# Substitutions in a minibinder against 6-phosphogluconolactonase

The starting design was an 84-residue minibinder modeled against 6-phosphogluconolactonase from a Thermoanaerobacterales bacterium, possibly just one domain of the enzyme.

Target: MGESQAGEIVIHPNNRFIYSSNRTHDSIALFHRNLETGYLKLISCTSCLGKIPRFIELGIDGKQLFVANEESDTINIFSVDEETGELRFSERTIYVGSPVCIIFK

Starting binder: SKKRLLALDPIRPPDGTIEARLDVFEINNEEDRKKFEEIRKEFEKISPEELEEEVKEMEKYAKDEESKKLLELYKIWRGNIVFN

Backbone model:
């Protein structure tokens, strides 16, 4: 396929929450990882509140997830529930002049 | 800074679903890094045809939402090893 269904994968620092984006679904999938076995279980899918999530990235402390949406040239910020990993839109949006790749180290 | 090697292993149990296990290894020194680089090189020897055949077979089992999402994750992760 020329247009890949590639998305982004981020692993929470606690090794329990795994987030995956897919450009064809406009959502972020949350998986829980069993710390003893490593097995993944799908927990939920959360709307990226836009179209074509290009990139996702966790903040350094894992308390926020940043989602860059190609169509709107925006970055939507979601809070991460410390116990479940579930995402909630924080009512904050960063407006950028062009699509960007979000990188935290 | 702390680095992690991540290995995703898709699993097909007899009931016709897709499961996945993600192994996480901390890299604490240069010896660990060299060991895991050797492992990564072995996975890179897997031919594109073998990967495509595996994906095609897994698509036969991706019937529920969880299996479909796990297969999507595996397609992104091709090669099964990522340094983080």

The binder's second strand made backbone hydrogen bonds with target G38 and L40, while its first strand reached target I11, H12 and N15. Its third helix lay across target I9, F31, L40 and L42, with E72 hydrogen-bonded to target N22.

All structures here were computed, so every effect on binding is a prediction rather than a measurement. Each round's substitutions were made in the binder, starting from the best design so far, the parent.

## Round 1: P13K/V24I

P13K/V24I was predicted to be beneficial and became the parent. Position 13, in the first strand, stayed off the target. In the second strand, V24 had touched only target R33, whereas the larger isoleucine also reached target I11 and N15. Binder E66 gained a salt bridge to target K41 as well. Fuller packing is a plausible explanation, but neither substitution was tested alone.

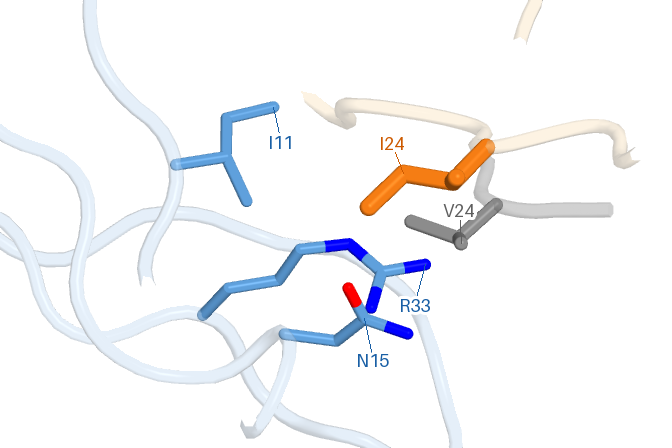
V24I beside target I11, N15 and R33, with the old side chain gray, the new one orange and target residues blue. The close-ups each come from a single predicted structure, whose polar contacts are dashed; the text goes by what most predictions agree on, which may be fewer bonds.

## Round 2: N80Q

Against the parent, N80Q likely lost on binding. N80, in the third helix, had grazed target M1, and glutamine found no lasting partner. So faint a contact hardly explains the loss.

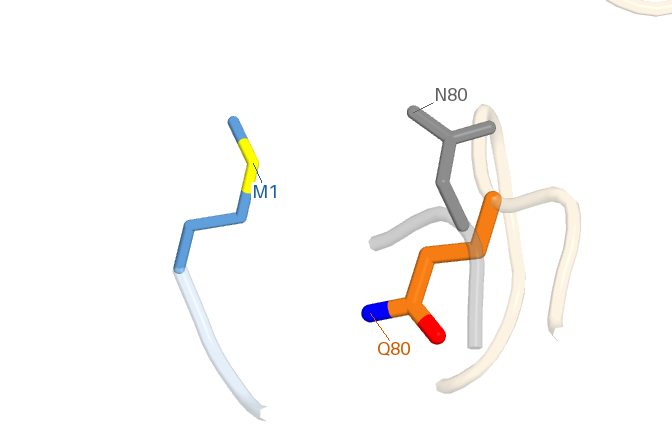
N80Q with target M1.

## Round 3: L73I/I81T

For predicted binding, L73I/I81T was a step backward. Both sit in the third helix, with position 81 off the target. Isoleucine kept L73's contacts with target I9 and F31 and added S20, and binder R4 gained a hydrogen bond to the target I11 backbone. Isoleucine and threonine branch close to the backbone, so a less stable helix may have outweighed those gains.

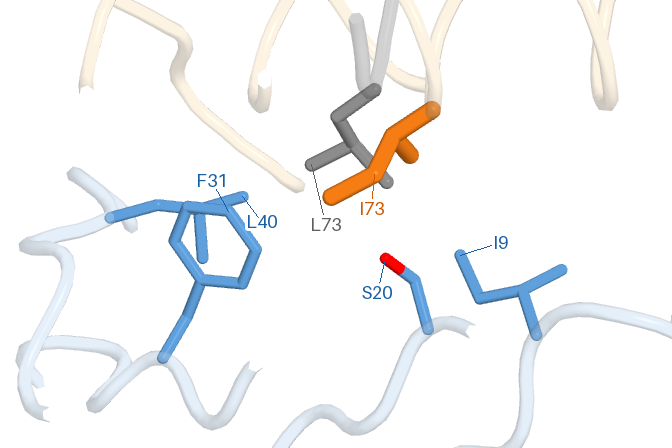
L73I among target I9, S20, F31 and L40.

## Round 4: K69Q

The computed verdict on K69Q was detrimental. Glutamine preserved this third-helix lysine's contacts with target F31, L42 and C45 and added a hydrogen bond to target N22. Binder E66 lost its salt bridge to target K41, which may have mattered in this parent.

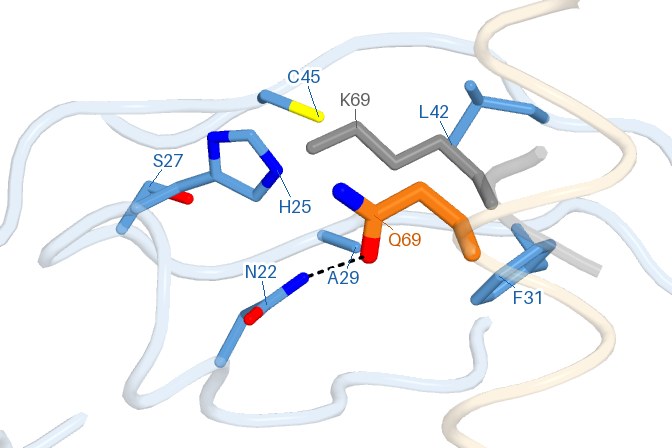
K69Q near target N22, F31, L42 and C45.

## Round 5: G79H

G79H likely beat the parent on binding by a wide margin and was carried forward. Neither residue engaged the target. Elsewhere, binder R4 settled against target I11 and hydrogen-bonded to the backbone of I11 and H12, while E66 lost the salt bridge to target K41 and binder W77 left target I9. Glycine is a poor helix former, so histidine may have helped indirectly by firming up the third helix.

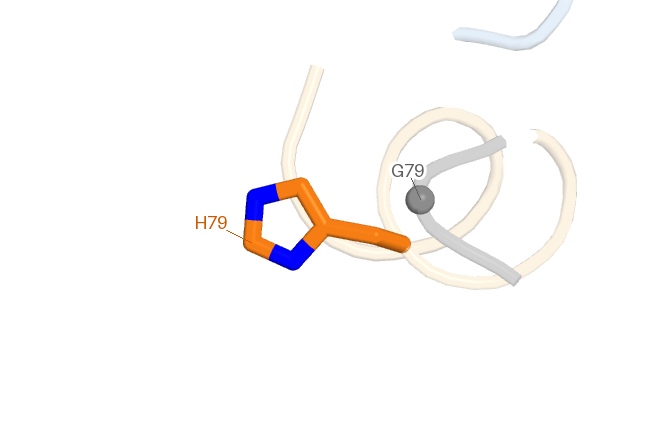
G79H, with no target residue near enough to draw.

## Round 6: E66F

In modeled binding, E66F was a large step backward. E66, in the third helix, had rested against target L42 and hydrogen-bonded to its backbone. The variant could not be placed reliably, so its contacts are unknown. A bulky ring unable to make that hydrogen bond probably fits poorly here.

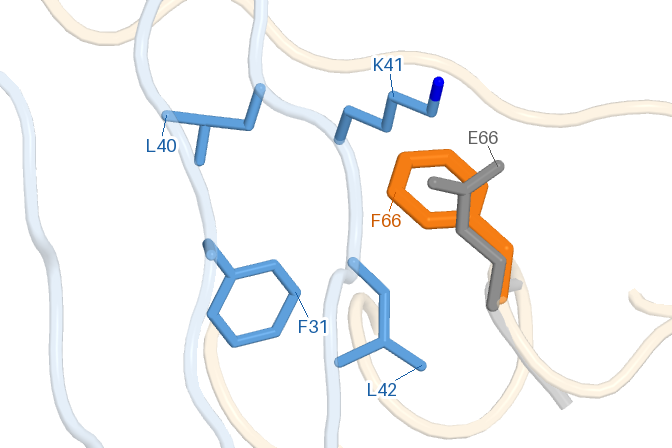
E66F near target F31, L40, K41 and L42.

## Round 7: R21Q/E72T

R21Q/E72T was predicted to be strongly detrimental. In the second strand, R21 had lain along target T37, G38 and Y39. Glutamine kept the latter contacts but traded packing against T37 for a hydrogen bond to its backbone. Threonine, shorter than E72, lost the bond to target N22. Either change could have been responsible.

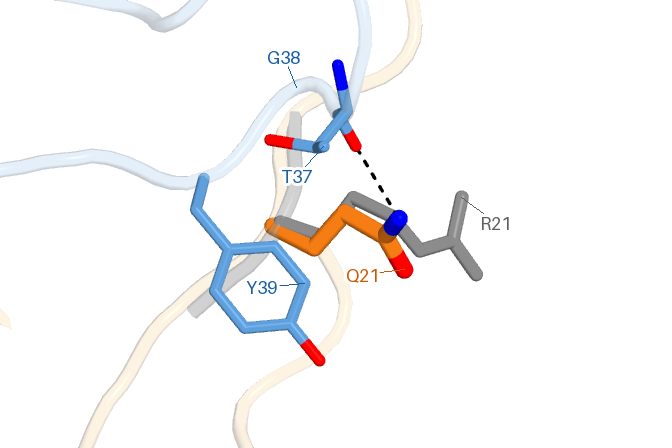
R21Q alongside target T37, G38 and Y39.

## Round 8: K69Q/E72K

Against the parent, K69Q/E72K likely lost on binding. Q69 retained the contacts with target F31, L42 and C45, but K72 hydrogen-bonded to target H25 instead of N22. Lysine cannot accept a hydrogen bond as glutamate does, and the new partner may have been a poor replacement.

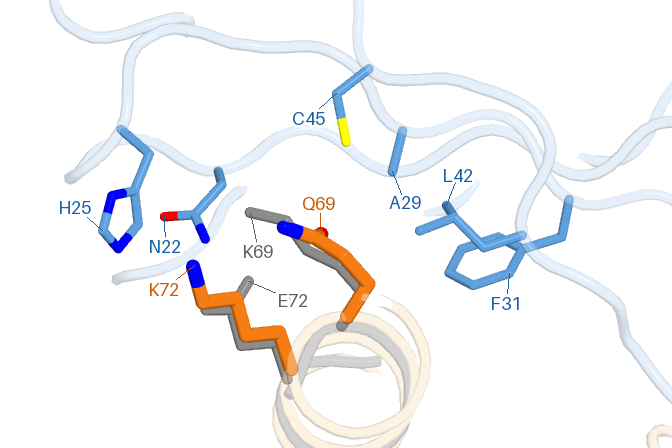
K69Q/E72K with target N22, H25, F31, L42 and C45.

## Round 9: D9Q/E30P

For predicted binding, D9Q/E30P was neither a gain nor a loss, so the parent stayed. These first-strand and first-helix positions were off the target before and after, consistent with the tie.

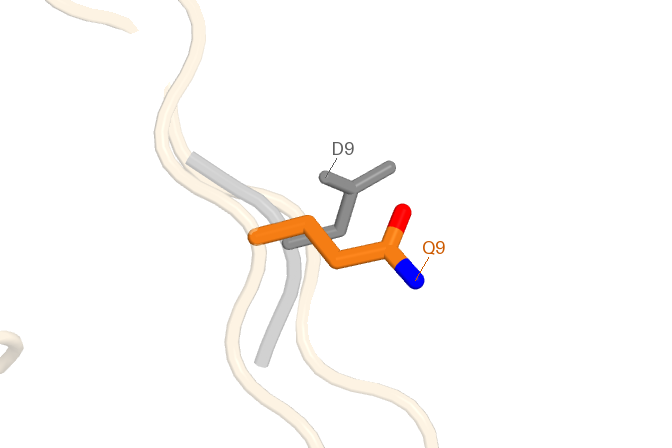
D9Q, with no target residue within drawing range.

## Round 10: F43Y/N80Q

F43Y/N80Q came out beneficial in the predictions and became the parent. Position 43, in the first helix, remained off the target. N80 had brushed target M1 and G2, while Q80 brushed E8 and I9. These marginal contacts explain little. N80Q had fared worse alone in an earlier parent, so the gain could reflect F43Y, the pairing or the changed background.

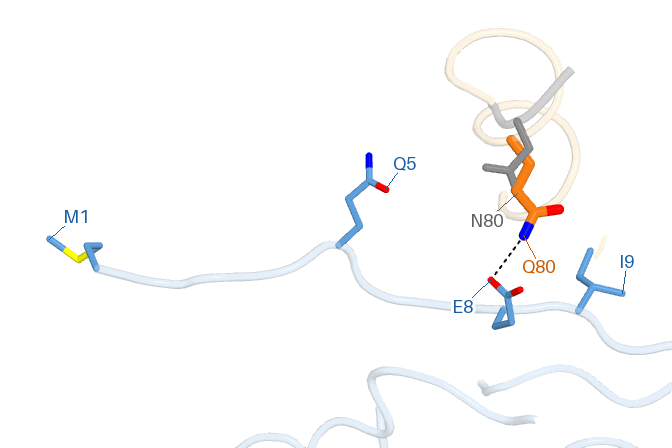
N80Q near target M1, Q5, E8 and I9.

## Round 11: K69Q/E72K

Against this parent, K69Q/E72K likely lost heavily on binding. Q69 again kept lysine's packing, while K72 left target N22 to lean against and hydrogen-bond with H25. Binder R21 also slipped off target T37. As before, neither substituted residue bonded to N22, a possible source of the loss.

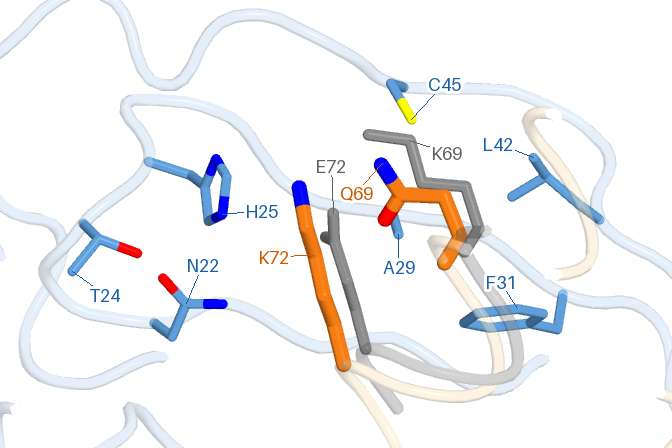
K69Q/E72K beside target N22, H25, F31, L42 and C45.

## Round 12: E72K/V82L

In computed binding, E72K/V82L fell far behind the parent. Position 82, in the third helix, never engaged the target. K72 touched target N22 but gave its hydrogen bond to H25, suggesting that simply touching N22 was not enough, though V82L may have contributed.

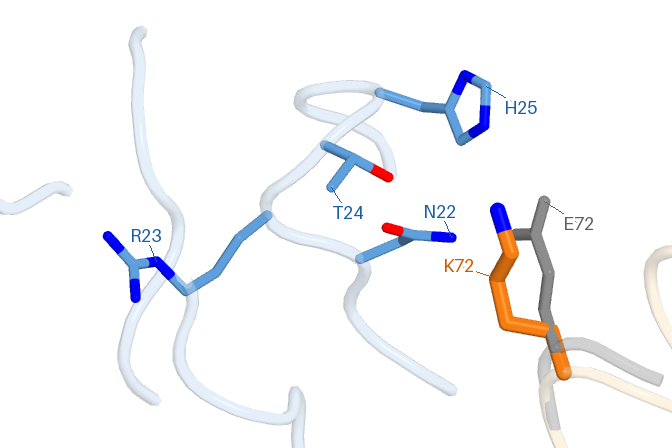
E72K with target N22, R23, T24 and H25.

## Round 13: K69Q

This time K69Q was predicted to be inconsequential, and it was not kept. Its contacts with target F31, L42 and C45 persisted, and Q69 hydrogen-bonded to target N22 as binder E72 let go. One bond may have stood in for the other.

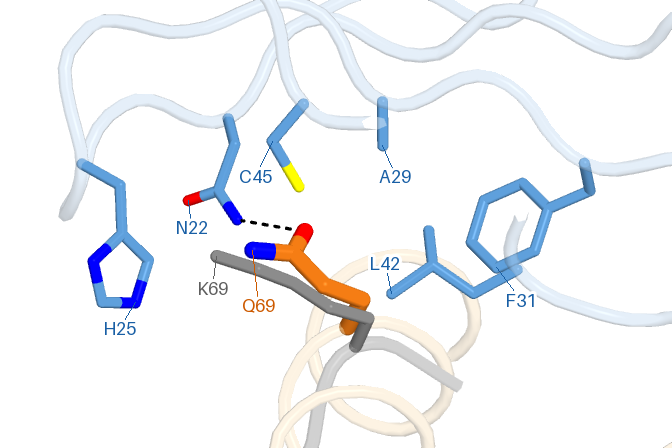
K69Q among target N22, F31, L42 and C45.

## Round 14: K3Y

Against the parent, K3Y likely lost on binding. Neither side chain at this loop position held on to the target, so the contacts leave the loss unexplained.

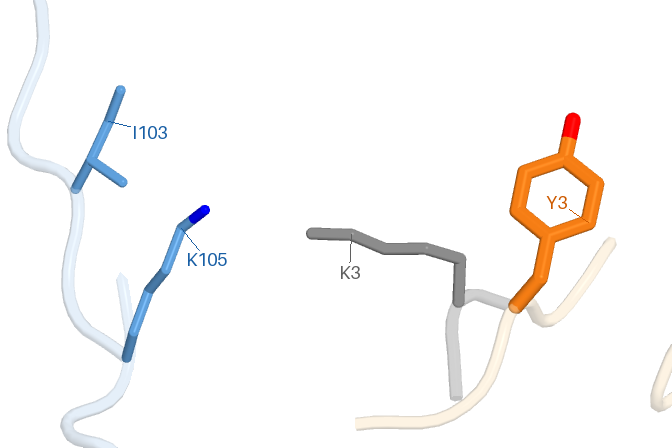
K3Y with target I103 and K105.

## Round 15: E72K

For predicted binding, E72K alone was a large step backward. Glutamate's hydrogen bond to target N22 gave way to glancing contact with N22 and H25. This isolated a substitution that could account for much of the loss in the earlier pairs containing it, probably through the missing bond or the reversed charge.

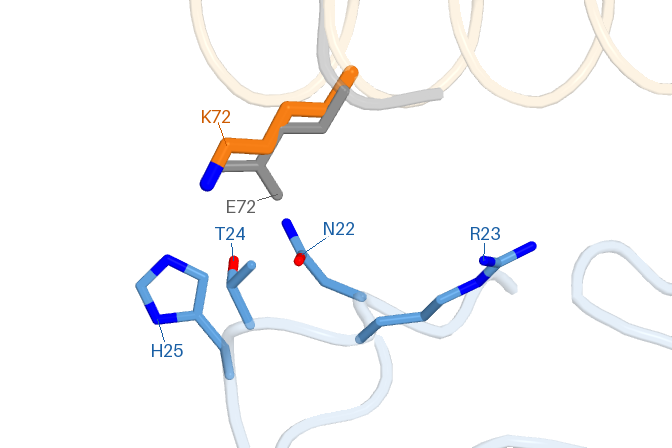
E72K near target N22, R23, T24 and H25.

## Round 16: D64S

The modeled verdict on D64S was strongly detrimental. Neither residue at this loop position engaged the target, so contacts offer no explanation. Aspartate often caps the start of a helix and might have steadied the one carrying binder E66, although serine can cap helices too.

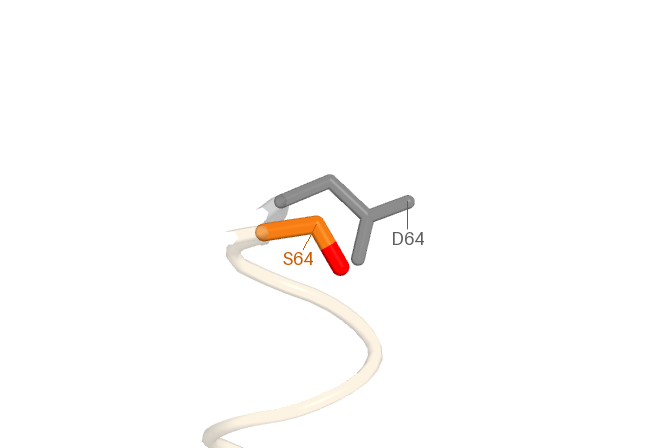
D64S, with no target residue close enough to show.

## Round 17: R21E

R21E likely lost to the parent on binding by a wide margin. Glutamate stayed against target G38 and Y39 but lost T37. Binder R4 lost its hydrogen bonds to the backbone of target I11 and H12, although binder I24 regained contact with target I11. Arginine's reach or charge may help seat the strands.

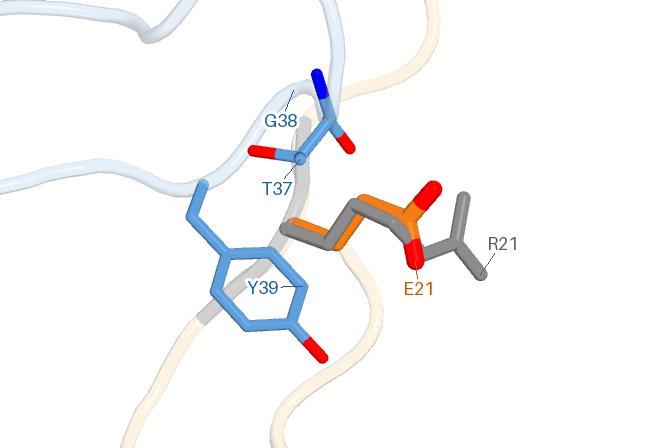
R21E alongside target T37, G38 and Y39.

## Round 18: L6I/L22K

In predicted binding, L6I/L22K was a major setback. Binder L6 had touched target I11, while L22 had nestled among target I18, R33 and L40, its backbone hydrogen-bonded to R33 and G38. No dependable binding arrangement emerged for the variant. Placing a positive charge in a largely hydrophobic spot beside an arginine is the likelier problem, but the substitutions were not separated.

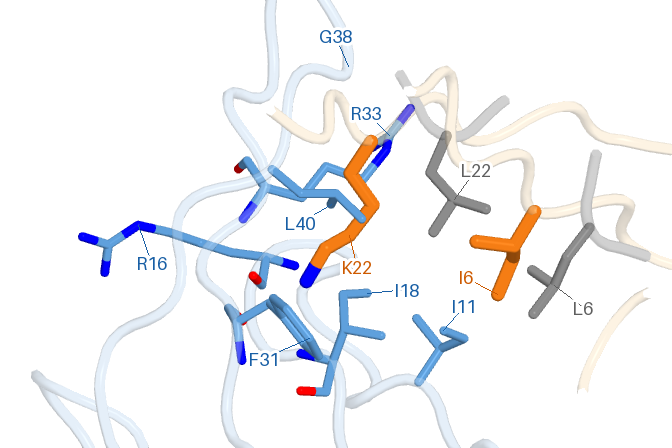
L6I/L22K laid onto the parent's pose, near target I11, I18, R33, G38 and L40.

## What this target wants from a binder

The best design came from round 10 and carried P13K/V24I/F43Y/G79H/N80Q. It was predicted to bind far better than the start, with a confidently modeled interface.

Final binder: SKKRLLALDPIRKPDGTIEARLDIFEINNEEDRKKFEEIRKEYEKISPEELEEEVKEMEKYAKDEESKKLLELYKIWRHQIVFN

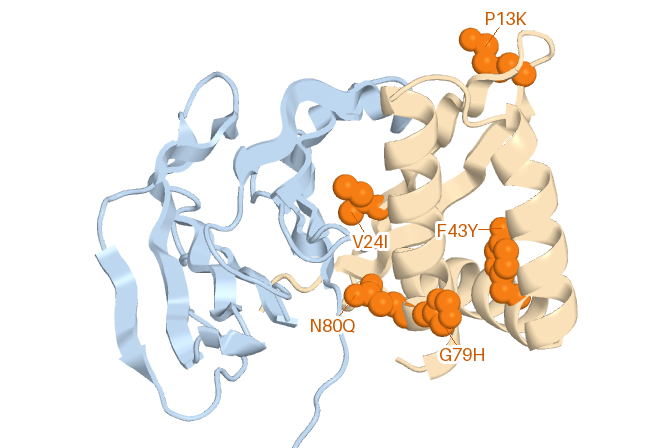
The final complex, with the target pale blue, the binder pale orange and side chains differing from the start as orange spheres.

The predictions favor a binder strand paired with target G38 and L40 through the backbones of L22 and A20. Around it, the best design placed hydrophobic L22 by target I18 and L40, I24 against target N15 and R33, and L6 against target I11. Long arginines suited binder position 21, along target T37 to Y39, and position 4, which hydrogen-bonded to target I11, H12 and N15.

On the third helix, the models favor glutamate at 66 for the target L42 backbone and at 72 for target N22. Hydrophobic L70, L73 and I76 covered the patch formed by target I9, F31 and L40. Position 69 laid a long side chain over target F31, L42 and C45, where glutamine at best tied with lysine.

The predictions argue most clearly against E66F, E72K and R21E, and less directly against a charge at 22. Positions off the interface mattered too: the models strongly preferred histidine to glycine at 79 and aspartate to serine at 64, and lysine beat tyrosine at 3.